The target was a histidine phosphatase family protein from Enterobacterales, possibly one domain of it. Enzymes of this family use a histidine in their catalytic step. The binder was a small protein of 63 residues, folded mostly into three helices.

Target sequence: MDKLEKINMEIILMRHGKPSFTGAPKVSSREMVDWTTQYDLSDTGSDMPPESSRVLARKAQVVISSPLLRALSSLKTLGCEPALIDEVFREADLPLHLIPGVRLSPFYWAGIFRLMWLCGMPCKVESLGMAKMRAARAAGILVNLAREYNGPVLLMGHGIMNRLIARELMLLGWKEHCRPGKGYWNAGTYQFP

Starting binder sequence: MSDLFNDEDKKEFKKLVSKFLELVKKFISSDDDDEKEKLAQDFPDFAFDFLKGSDIFDWIFGI

Structure prediction before any mutation:
């Protein structure tokens, strides 16, 4: 090591804030189609980030976003403008299955459908395998940006996709510095030794 | 079995899937609408409590 300046390549994967849409407390699987459509059309309203998320946003040298409204409105709340908005960073698709005669909370439906998706059940939307491939492409973009900038790269993204991206980063040798918390606005941080 | 998880989380995930398949069998074989409704509610109630505090919780319920 003949010329050392410690390069602090850091990637921050942040989950969007709470979408304002709530809808009915219980729905049929058929009604879940409209519920997910309304959820995807929702911004985050007046939901405010915790201070820890604000600190990470202020540290970011470059900010990247999913194109989904809940991600974009979260950045607006943080006072950040994304330098790049790319479909590659959108949430993992959620397959919807028809299960007649049953009403559940939308989040219970989402959990069941996500479990089926994780188990590899056939579906008409992006599979887990396809989502892993997309996450690898997303990780590559973030790594290239981290190499270009002297400072953290922040992605405003989503719960499942951020986890897949984090896995890809760690397969590339990045280390998890701060593990993501639970809930909206959580963030994980990843550093390259 | 998913390659997303470490060995400890894989064991937990396998237990969740085993319970899911058990309840799916009961659901499919039932002719009683009230029983079907209860089974459909029972599984996510179980999963929510079973996964509380685990990393798998966010994979299942974090949309």
């Amino acid at each position: 090591m003949d010329k050392l300046e410690k390069i602090n390549m850091e990637i921050i994967l942040m989950r969007h804030g709470k979408p304002s849409f709530t809808g009915a407390p219980k729905v049929s699987s058929r009604e879940m189609v409209d519920w997910t459509t309304q959820y995807d059309l929702s911004d985050t309203g007046s939901d405010m980030p915790p201070e820890s998320s604000r600190v990470l946003a202020r540290k970011a040298q470059v900010v990247i976003s999913s194109p989904l409204l809940r991600a974009l409105s979260s950045l607006k709340t943080l006072g950040c403008e994304p330098a790049l908005i790319d479909e590659v960073f959108r949430e993992a698709d959620l397959p919807l299955h028809l299960i007649p005669g049953v009403r559940l909370s939308p989040f219970y439906w989402a959990g069941i459908f996500r479990l089926m998706w994780l188990c590899g059940m056939p579906c008409k939307v992006e599979s887990l395998g396809m989502a892993k491939m997309r996450a690898a492409r997303a990780a590559g973009i973030l790594v290239n940006l981290a190499r270009e900038y002297n400072g953290p790269v922040l992605l405003m993204g989503h719960g499942i996709m951020n986890r897949l991206i984090a896995r890809e980063l760690m397969l590339l040798g990045w280390k998890e510095h701060c593990r993501p918390g639970k809930g909206y606005w959580n963030a994980g941080t990843y550093q390259f030794p | 079995m998913s390659d997303l998880f470490n060995d400890e989380d894989k064991k937990e995930f396998k237990k969740l899937v085993s319970k899911f398949l058990e309840l799916v069998k009961k659901f499919i074989s039932s002719d009683d609408d009230d029983e079907k409704e209860k089974l459909a509610q029972d599984f996510p109630d179980f999963a929510f409590d079973f996964l509380k505090g685990s990393d798998i919780f966010d994979w299942i319920f974090g949309i």

All structures and outcomes here were computed, not measured: none of these binders was made or tested, and every effect on binding is a prediction.

The target site was built largely from helices. Its greasy centre included Ile112, Leu115, Leu118 and Cys119, with Trp35, Phe107 and Ala110 to one side and Ile99, Val102 and Leu104 on a nearby loop. Around these lay many positive charges: Arg15, Lys132, Arg163, Arg167, Arg179 and Lys182. Tyr108 offered both an aromatic ring and a polar group.

The starting binder matched much of this pattern. In its first helix, Phe13, Leu16 and Phe20 met Leu115, while Phe27 reached Ile99 and Val102. Its second helix lay near Tyr108, with Phe43 against Ile112 and Leu115. Its third helix brought Asp55, Asp58 and Trp59 to the positively charged side, and the chain ended with Ile63 near Trp35 and Phe107. Each variant below was compared with the best design so far.

## Variant 1: W59Y

The first variant carried one mutation, W59Y, in the binder's third helix. Predicted affinity was far lower, so the starting design was kept.

Trp59 had rested against the target's Leu118, Ile160, Arg163 and Leu164, a mixed patch of greasy and positively charged side chains. With Tyr59, the model did not settle on a dependable placement, so no replacement contacts can be read. Tyrosine is also aromatic, though smaller and more polar, and the contacts alone do not explain so large a loss.

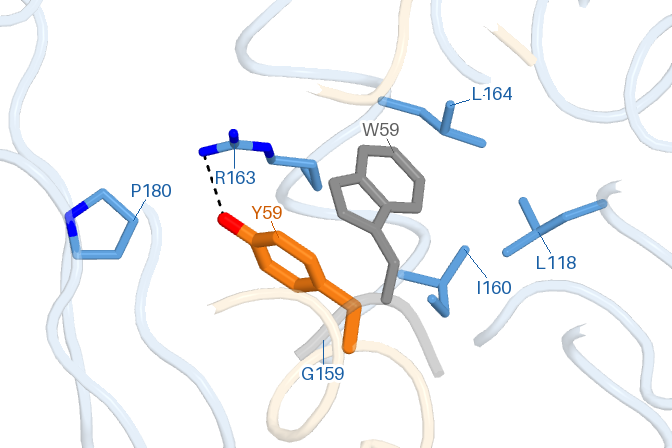
Close-up of W59Y, with the old side chain in gray, the new one in orange and target residues, including Leu118, Ile160, Arg163 and Leu164, in blue. Throughout, dashed lines are the polar contacts of just the one model drawn; a bond that most other predictions lack is treated as absent in the text.

## Variant 2: Q41I

Here the mutation was Q41I, in the second helix. It was predicted to be very harmful, and the starting design remained the best so far.

Gln41 had lain against the target's Tyr108. Isoleucine exchanged a polar side chain for a purely greasy one, and the variant had no reliable modelled position on the target. The loss of polarity may have mattered, but without trustworthy new contacts this stays a guess.

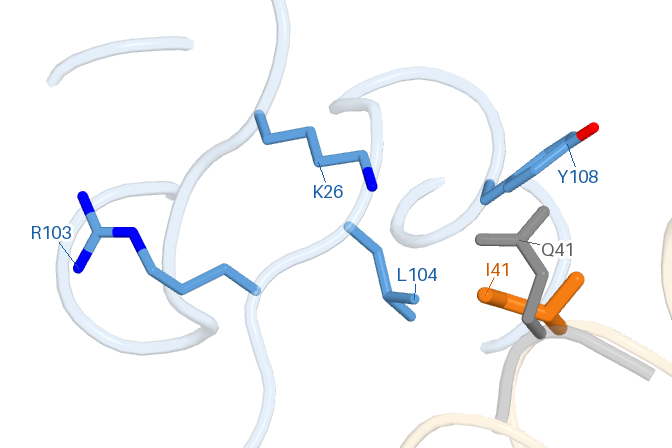
Close-up of Q41I, with the target's Lys26, Arg103, Leu104 and Tyr108.

## Variant 3: D58M

This variant changed the third helix through D58M. Predicted binding was stronger than that of the starting design, and D58M was carried forward.

Asp58 had touched the target's Arg163 and formed a salt bridge with it. Met58 gave up that charge pairing but lay against three target residues: Arg15, Arg163 and Lys182. A likely reason for the gain is that methionine's long, nonpolar side chain could rest along the carbon-rich parts of these long residues. Here, broader contact appeared to be worth more in the prediction than one salt bridge.

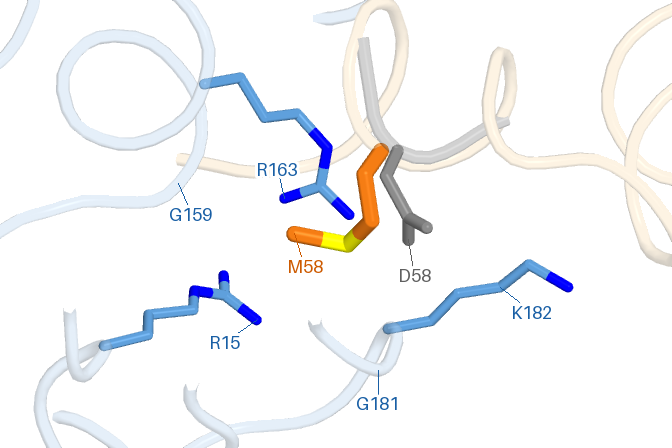
Close-up of D58M, with the target's Arg15, Gly159, Arg163, Gly181 and Lys182.

## Variant 4: Q41D

Position 41 was changed again, this time by Q41D in the design carrying Met58. Computed binding went down sharply, so the mutation was not kept.

In the best design so far, Gln41 touched the target's Leu104 and Tyr108. Aspartate is shorter and negatively charged, and no dependable pose emerged for the variant. The target's Lys26 was nearby, so a negative charge was not an obvious mismatch. The contacts leave this result unexplained.

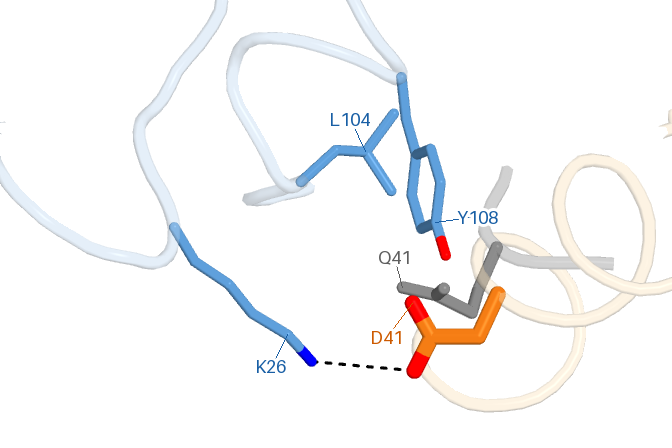
Close-up of Q41D, with the target's Lys26, Leu104 and Tyr108.

## Variant 5: D9E, E37L and A40D

Three mutations were made together: D9E in the first helix, with E37L and A40D in the second. The combination was predicted to be very harmful, and the design with Met58 stayed in place.

Asp9 had made only slight contact with the target's Arg179, and Glu37 had just grazed Gly101 and Arg103. Ala40 sat more firmly against Val102. The variant lacked a well-defined modelled pose. One plausible problem was A40D, which put a charge where a small nonpolar side chain had met a greasy valine. Since the three mutations came together, none can be singled out.

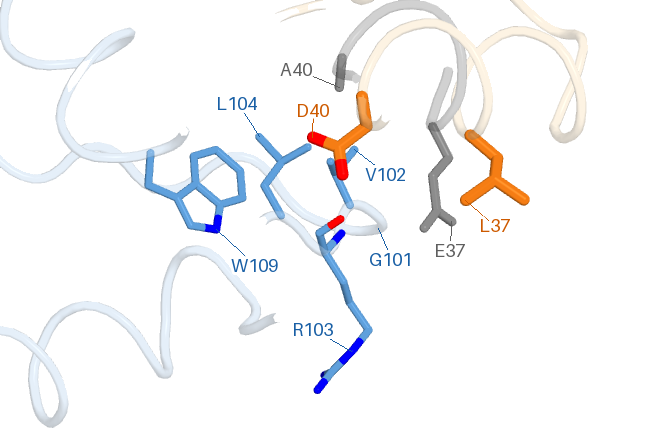
Close-up of A40D and E37L laid onto the earlier design's pose, with the target's Gly101, Val102, Arg103, Leu104 and Trp109.

## Variant 6: P44R

The single mutation here was P44R, in the second helix. Predicted affinity was far lower, and arginine was not carried forward.

Pro44 had made compact contacts with the target's Tyr108 and Ile112. Arginine is much longer and positively charged, and the model found no convincing way to place the variant. The likely reason is a poor match in size and charge: the new side chain needed more room beside greasy Ile112, and the target's Arg103 was also close by.

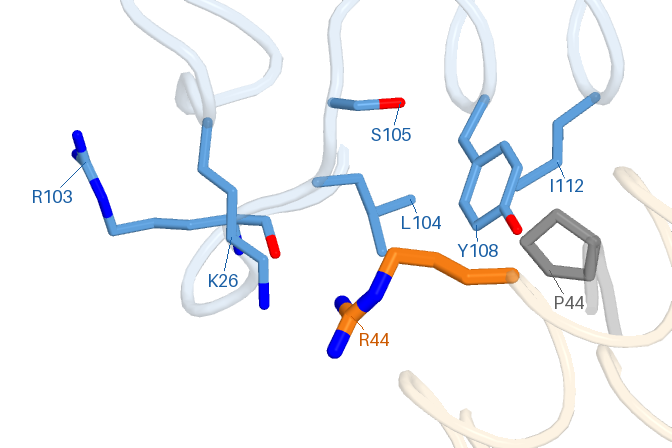
Close-up of P44R laid onto the earlier design's pose, with the target's Lys26, Arg103, Leu104, Ser105, Tyr108 and Ile112.

## Variant 7: D9E, P44A and W59Y

This variant combined D9E, P44A and W59Y in the design carrying Met58. Predicted binding was stronger, and all three mutations were carried forward.

Glu9 had no lasting contact with the target. Ala44 kept the contact with Tyr108 but lost the one with Ile112. Tyr59 still touched Arg163 and Leu164, though it no longer reached Leu118 or Ile160.

Other contacts appeared in the second helix. Asp33 met Gly101, while Glu37 touched Val102 and its side chain hydrogen-bonded to the backbone of Arg103. Ala40 lost its contact with Val102. These new contacts may have helped offset the losses, but the gain cannot be assigned to any one mutation. W59Y had been very harmful in the starting design, so its effect seemed to depend on its surroundings.

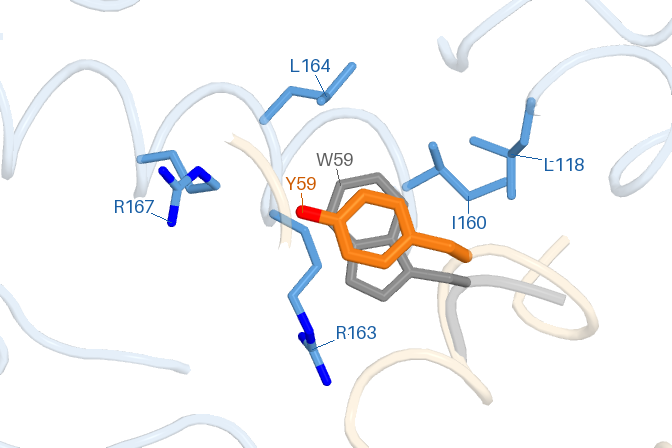
Close-up of W59Y, with the target's Leu118, Ile160, Arg163, Leu164 and Arg167.

## Variant 8: M1A, N6D and Q41D

The next three mutations were M1A and N6D near the start of the chain and Q41D in the second helix. Together they made predicted affinity far lower, so none was kept.

Met1 had lightly touched the target's Leu128 and Lys132; Ala1 lightly touched Leu118 and Leu128. Asn6 had no lasting contact, whereas Asp6 came close to Arg163 and Arg167. Asp41 moved from Tyr108 to Leu104.

Elsewhere, Leu4 exchanged its contact with Leu128 for contacts with Arg163, including a hydrogen bond from its own backbone. Asp3 gained contact with Lys132, but Asp55 lost its salt bridge with Arg163. A negative Asp6 near two arginines would normally look favorable, so the contacts do not account for the large drop.

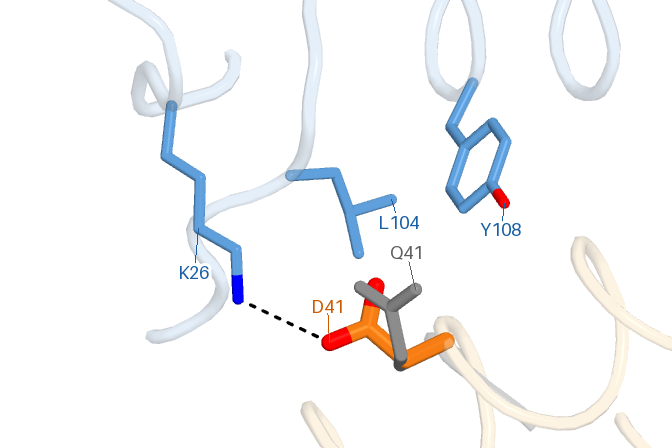
Close-up of Q41D, with the target's Lys26, Leu104 and Tyr108.

## Variant 9: E35D, Q41D and I63L

This variant joined E35D and Q41D in the second helix to I63L at the end of the chain. Predicted affinity was essentially unchanged, and the best design so far was retained.

Residue 35 had no lasting target contact before or after the change. Asp41 kept Tyr108 and added Leu104. Leu63 still met Trp35, Phe107 and Ala110, and also touched Tyr39. Its backbone hydrogen bonds shifted from Tyr39 to Arg15 and His16, while Tyr59 gained contact with Ile160. Leucine and isoleucine are similar in size and greasiness, which probably helped position 63 tolerate the swap.

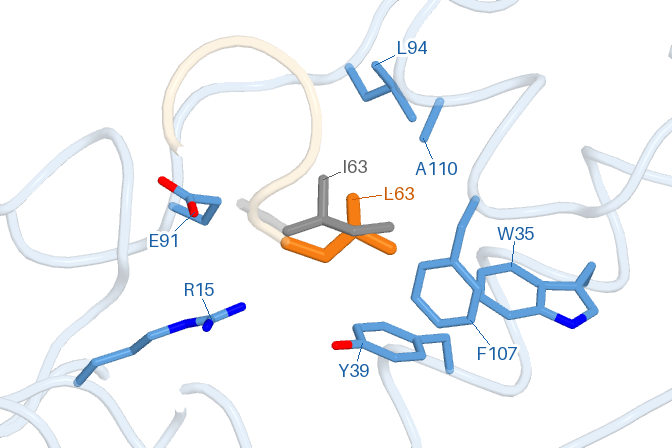
Close-up of I63L, with the target's Arg15, Trp35, Tyr39, Glu91, Leu94, Phe107 and Ala110.

## Variant 10: M1A, Q41D and I63L

M1A, Q41D and I63L were combined here. As a set they were predicted to be harmless, with no improvement to carry forward.

Ala1 settled against the target's Leu118, and Asp41 touched Leu104 in place of Tyr108. Leu63 kept its greasy neighbours, Trp35, Phe107 and Ala110, and added Tyr39. Tyr59 exchanged Leu164 for Ile160.

M1A and Q41D had also appeared in variant 8, which fared far worse. That casts some suspicion on N6D, but I63L differed as well, so the comparison does not isolate a cause.

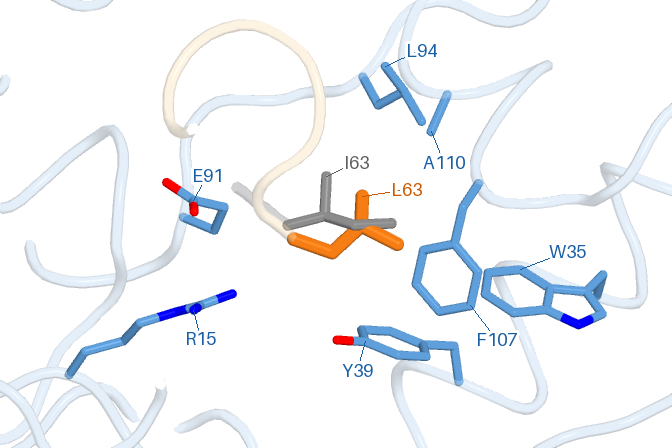
Close-up of I63L, with the target's Arg15, Trp35, Tyr39, Glu91, Leu94, Phe107 and Ala110.

## Variant 11: D55S

The mutation was D55S, in the third helix. Computed binding stayed about level, and Asp55 was retained.

Asp55 had formed salt bridges with the target's Arg163 and Arg179. Ser55 has no charge and only skimmed the same two arginines. The small effect suggests that these salt bridges added little net predicted affinity in this design, even though opposite charges attract.

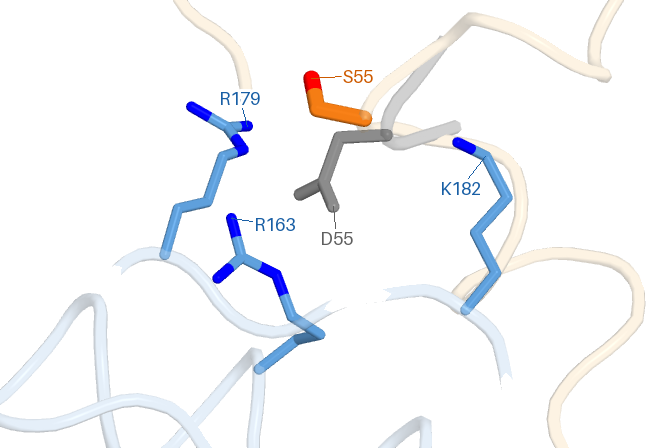
Close-up of D55S, with the target's Arg163, Arg179 and Lys182.

## Variant 12: D45S

This variant carried D45S, in the second helix. It was predicted to be harmless, but it was not an advance on the best design so far.

Asp45 had touched the target's Tyr108 and hydrogen-bonded to it. Ser45 kept the contact without the hydrogen bond. That remaining contact may have been enough, as serine is small and polar and suits a place beside a tyrosine.

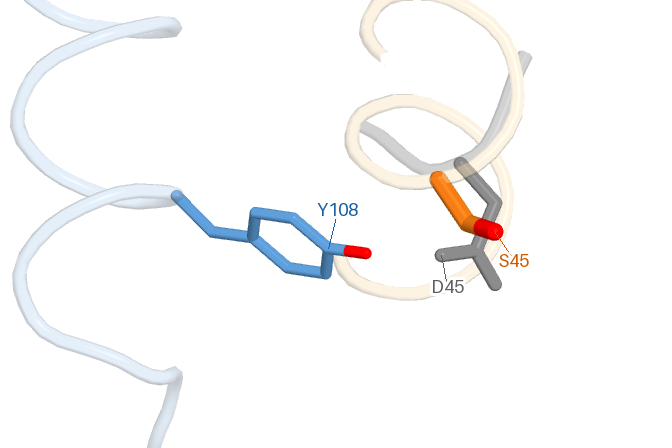
Close-up of D45S, with the target's Tyr108.

## Variant 13: I63L

I63L was now tested alone. Predicted affinity again held steady, so Ile63 stayed in the best design so far.

Ile63 had met the target's Trp35, Phe107 and Ala110, with a hydrogen bond from its backbone to Tyr39. Leu63 kept Trp35 and Phe107, exchanged Ala110 for Tyr39, and made backbone hydrogen bonds to Arg15 and Tyr39. Both side chains are greasy and of equal size, a likely reason why either could serve.

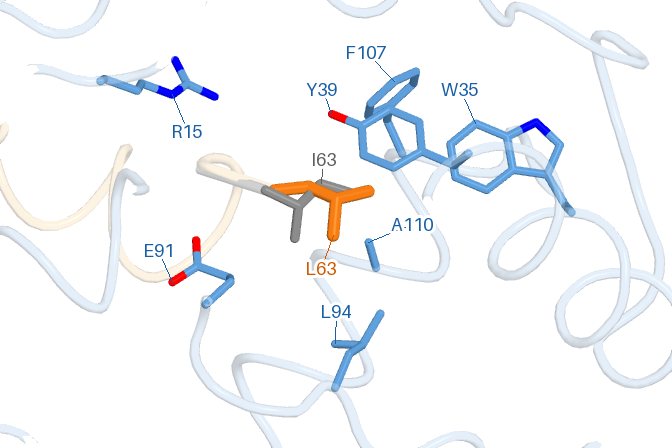
Close-up of I63L, with the target's Arg15, Trp35, Tyr39, Glu91, Leu94, Phe107 and Ala110.

## Variant 14: L16F

The mutation L16F changed the middle of the first helix. Predicted binding was far weaker, and Leu16 was kept.

Leu16 had rested against the target's Leu115. Phe16 touched both Leu115 and Cys119, yet the whole binder shifted. Phe20 lost Leu115 and Met116, while Leu4 moved from Leu128 to Leu118 and Arg163. The larger aromatic ring probably did not fit without disturbing its neighbours, so a local gain came with losses elsewhere.

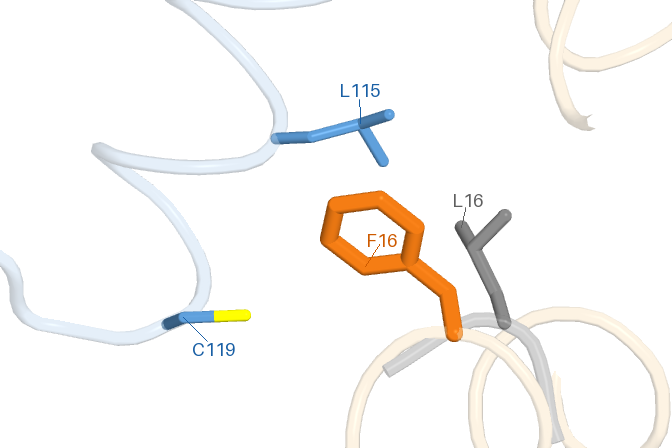
Close-up of L16F, with the target's Leu115 and Cys119.

## Variant 15: Y59R

Position 59 was revisited with Y59R. The mutation was predicted to be very harmful, and Tyr59 remained.

Tyr59 had touched the target's Arg163 and Leu164. No trustworthy pose was found with Arg59. A likely reason is charge: arginine brought another positive group to a region already holding Arg163, Arg167 and Arg179, where like charges repel.

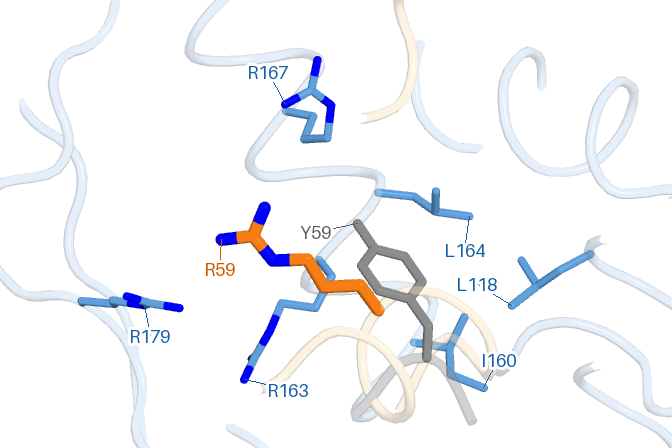
Close-up of Y59R laid onto the earlier design's pose, with the target's Leu118, Ile160, Arg163, Leu164, Arg167 and Arg179.

## Variant 16: Q41D, D45S and I63L

Q41D, D45S and I63L were brought together in this variant. Predicted affinity barely moved, and the best design so far was left as it was.

Asp41 touched the target's Leu104 as well as Tyr108. Ser45 kept Tyr108 but lost the hydrogen bond, and Phe48 also lost its contact with that tyrosine. Leu63 retained Trp35, Phe107 and Ala110. The preserved greasy contacts at position 63 may have helped the combination hold, though the separate contributions remain unknown.

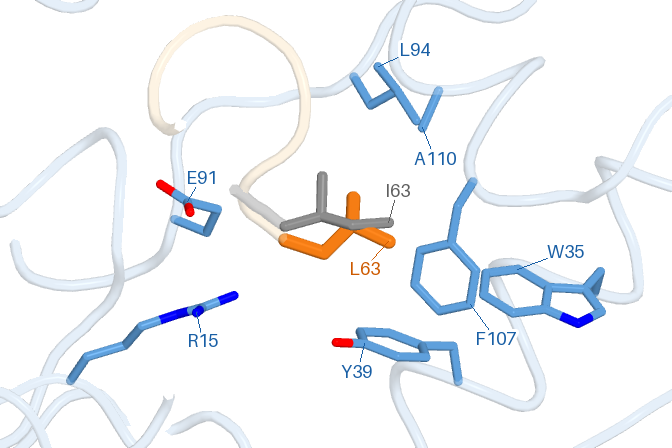
Close-up of I63L, with the target's Arg15, Trp35, Tyr39, Glu91, Leu94, Phe107 and Ala110.

## Variant 17: Q41D

Q41D was tested alone once more, now with Glu9, Ala44, Met58 and Tyr59 present. This time it was predicted to be harmless, but Gln41 was kept because there was no gain.

Gln41 had touched the target's Tyr108, whereas Asp41 touched Leu104. The same mutation had been very harmful in variant 4, before Glu9, Ala44 and Tyr59 were introduced. Its predicted effect therefore depended on the rest of the binder, though the contacts do not show which change made the difference.

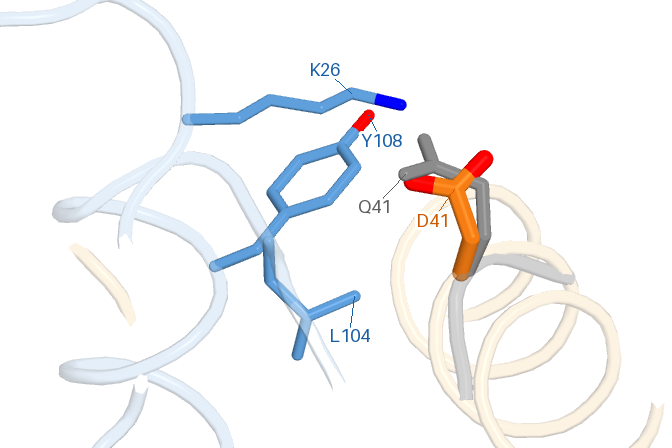
Close-up of Q41D, with the target's Lys26, Leu104 and Tyr108.

## Variant 18: S54R

This variant carried S54R, in the loop before the third helix. Computed binding was much the same, and Ser54 was retained.

Both Ser54 and Arg54 made only fleeting contact with the target's Lys182. Nearby, Asp55 lost contact with Arg163, Phe57 with Lys182 and Tyr59 with Leu164, while Ile63 gained a backbone hydrogen bond to Arg15. Arginine and lysine are both positive, so little attraction was expected between them.

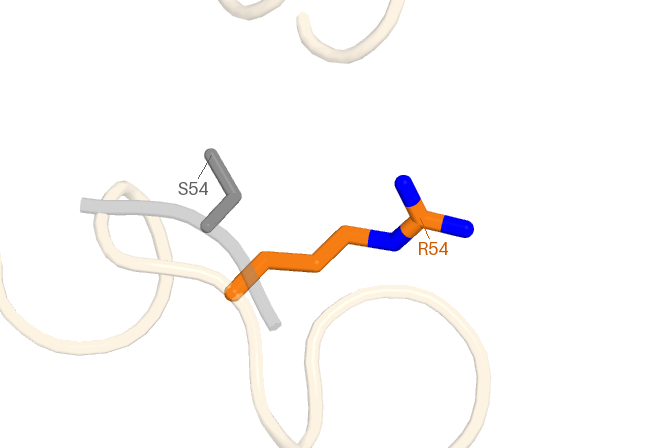
Close-up of S54R, where no target residue is close enough to be drawn.

## The final design

The overall best was the design from variant 7, carrying D9E, P44A, D58M and W59Y. Its predicted affinity was far higher than that of the starting design, and its modelled interface was well defined.

Final binder sequence: MSDLFNDEEKKEFKKLVSKFLELVKKFISSDDDDEKEKLAQDFADFAFDFLKGSDIFMYIFGI

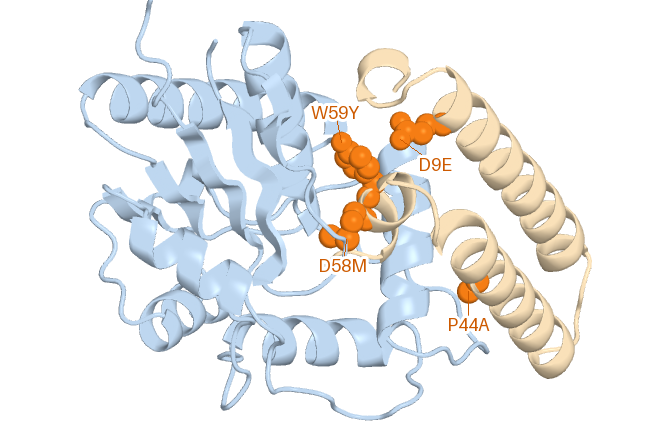
The whole final complex, with the target in pale blue, the binder in pale orange and the side chains that differ from the start as orange spheres.

## What this target wants from a binder

The predictions favor a greasy core around the target's Leu115. In the final model, Phe13, Leu16, Phe20, Phe43 and Ile60 all met it. Only position 16 was tested: leucine suited it, while the bulkier phenylalanine was very harmful. Phe27 supplied another greasy contact, at Ile99 and Val102, but was never varied.

At position 63, a medium-sized greasy side chain is favored beside Trp35 and Phe107, and isoleucine and leucine served about equally well. At position 58, methionine was better than aspartate, which supports a long, nonpolar side chain across Arg15, Arg163 and Lys182.

Position 59 calls for an aromatic side chain, with a caution. Tyrosine failed in the starting design but belonged to the successful combination, while arginine was very harmful beside the target's positive charges. Position 44 seems to suit something compact: proline and alanine both appeared in leading designs, whereas arginine was very harmful. Alanine's own contribution was never isolated.

Near Tyr108, position 41 is best kept polar. Glutamine was the steady choice, aspartate depended on the surrounding design, and isoleucine was very harmful in the one setting tried. Positions 45 and 55 accepted serine in place of aspartate, so their polar contacts appear useful but not essential. The predictions give no reason to add positive charge near the target's arginines and lysines, and they advise against forcing bulk into a greasy contact that already fits.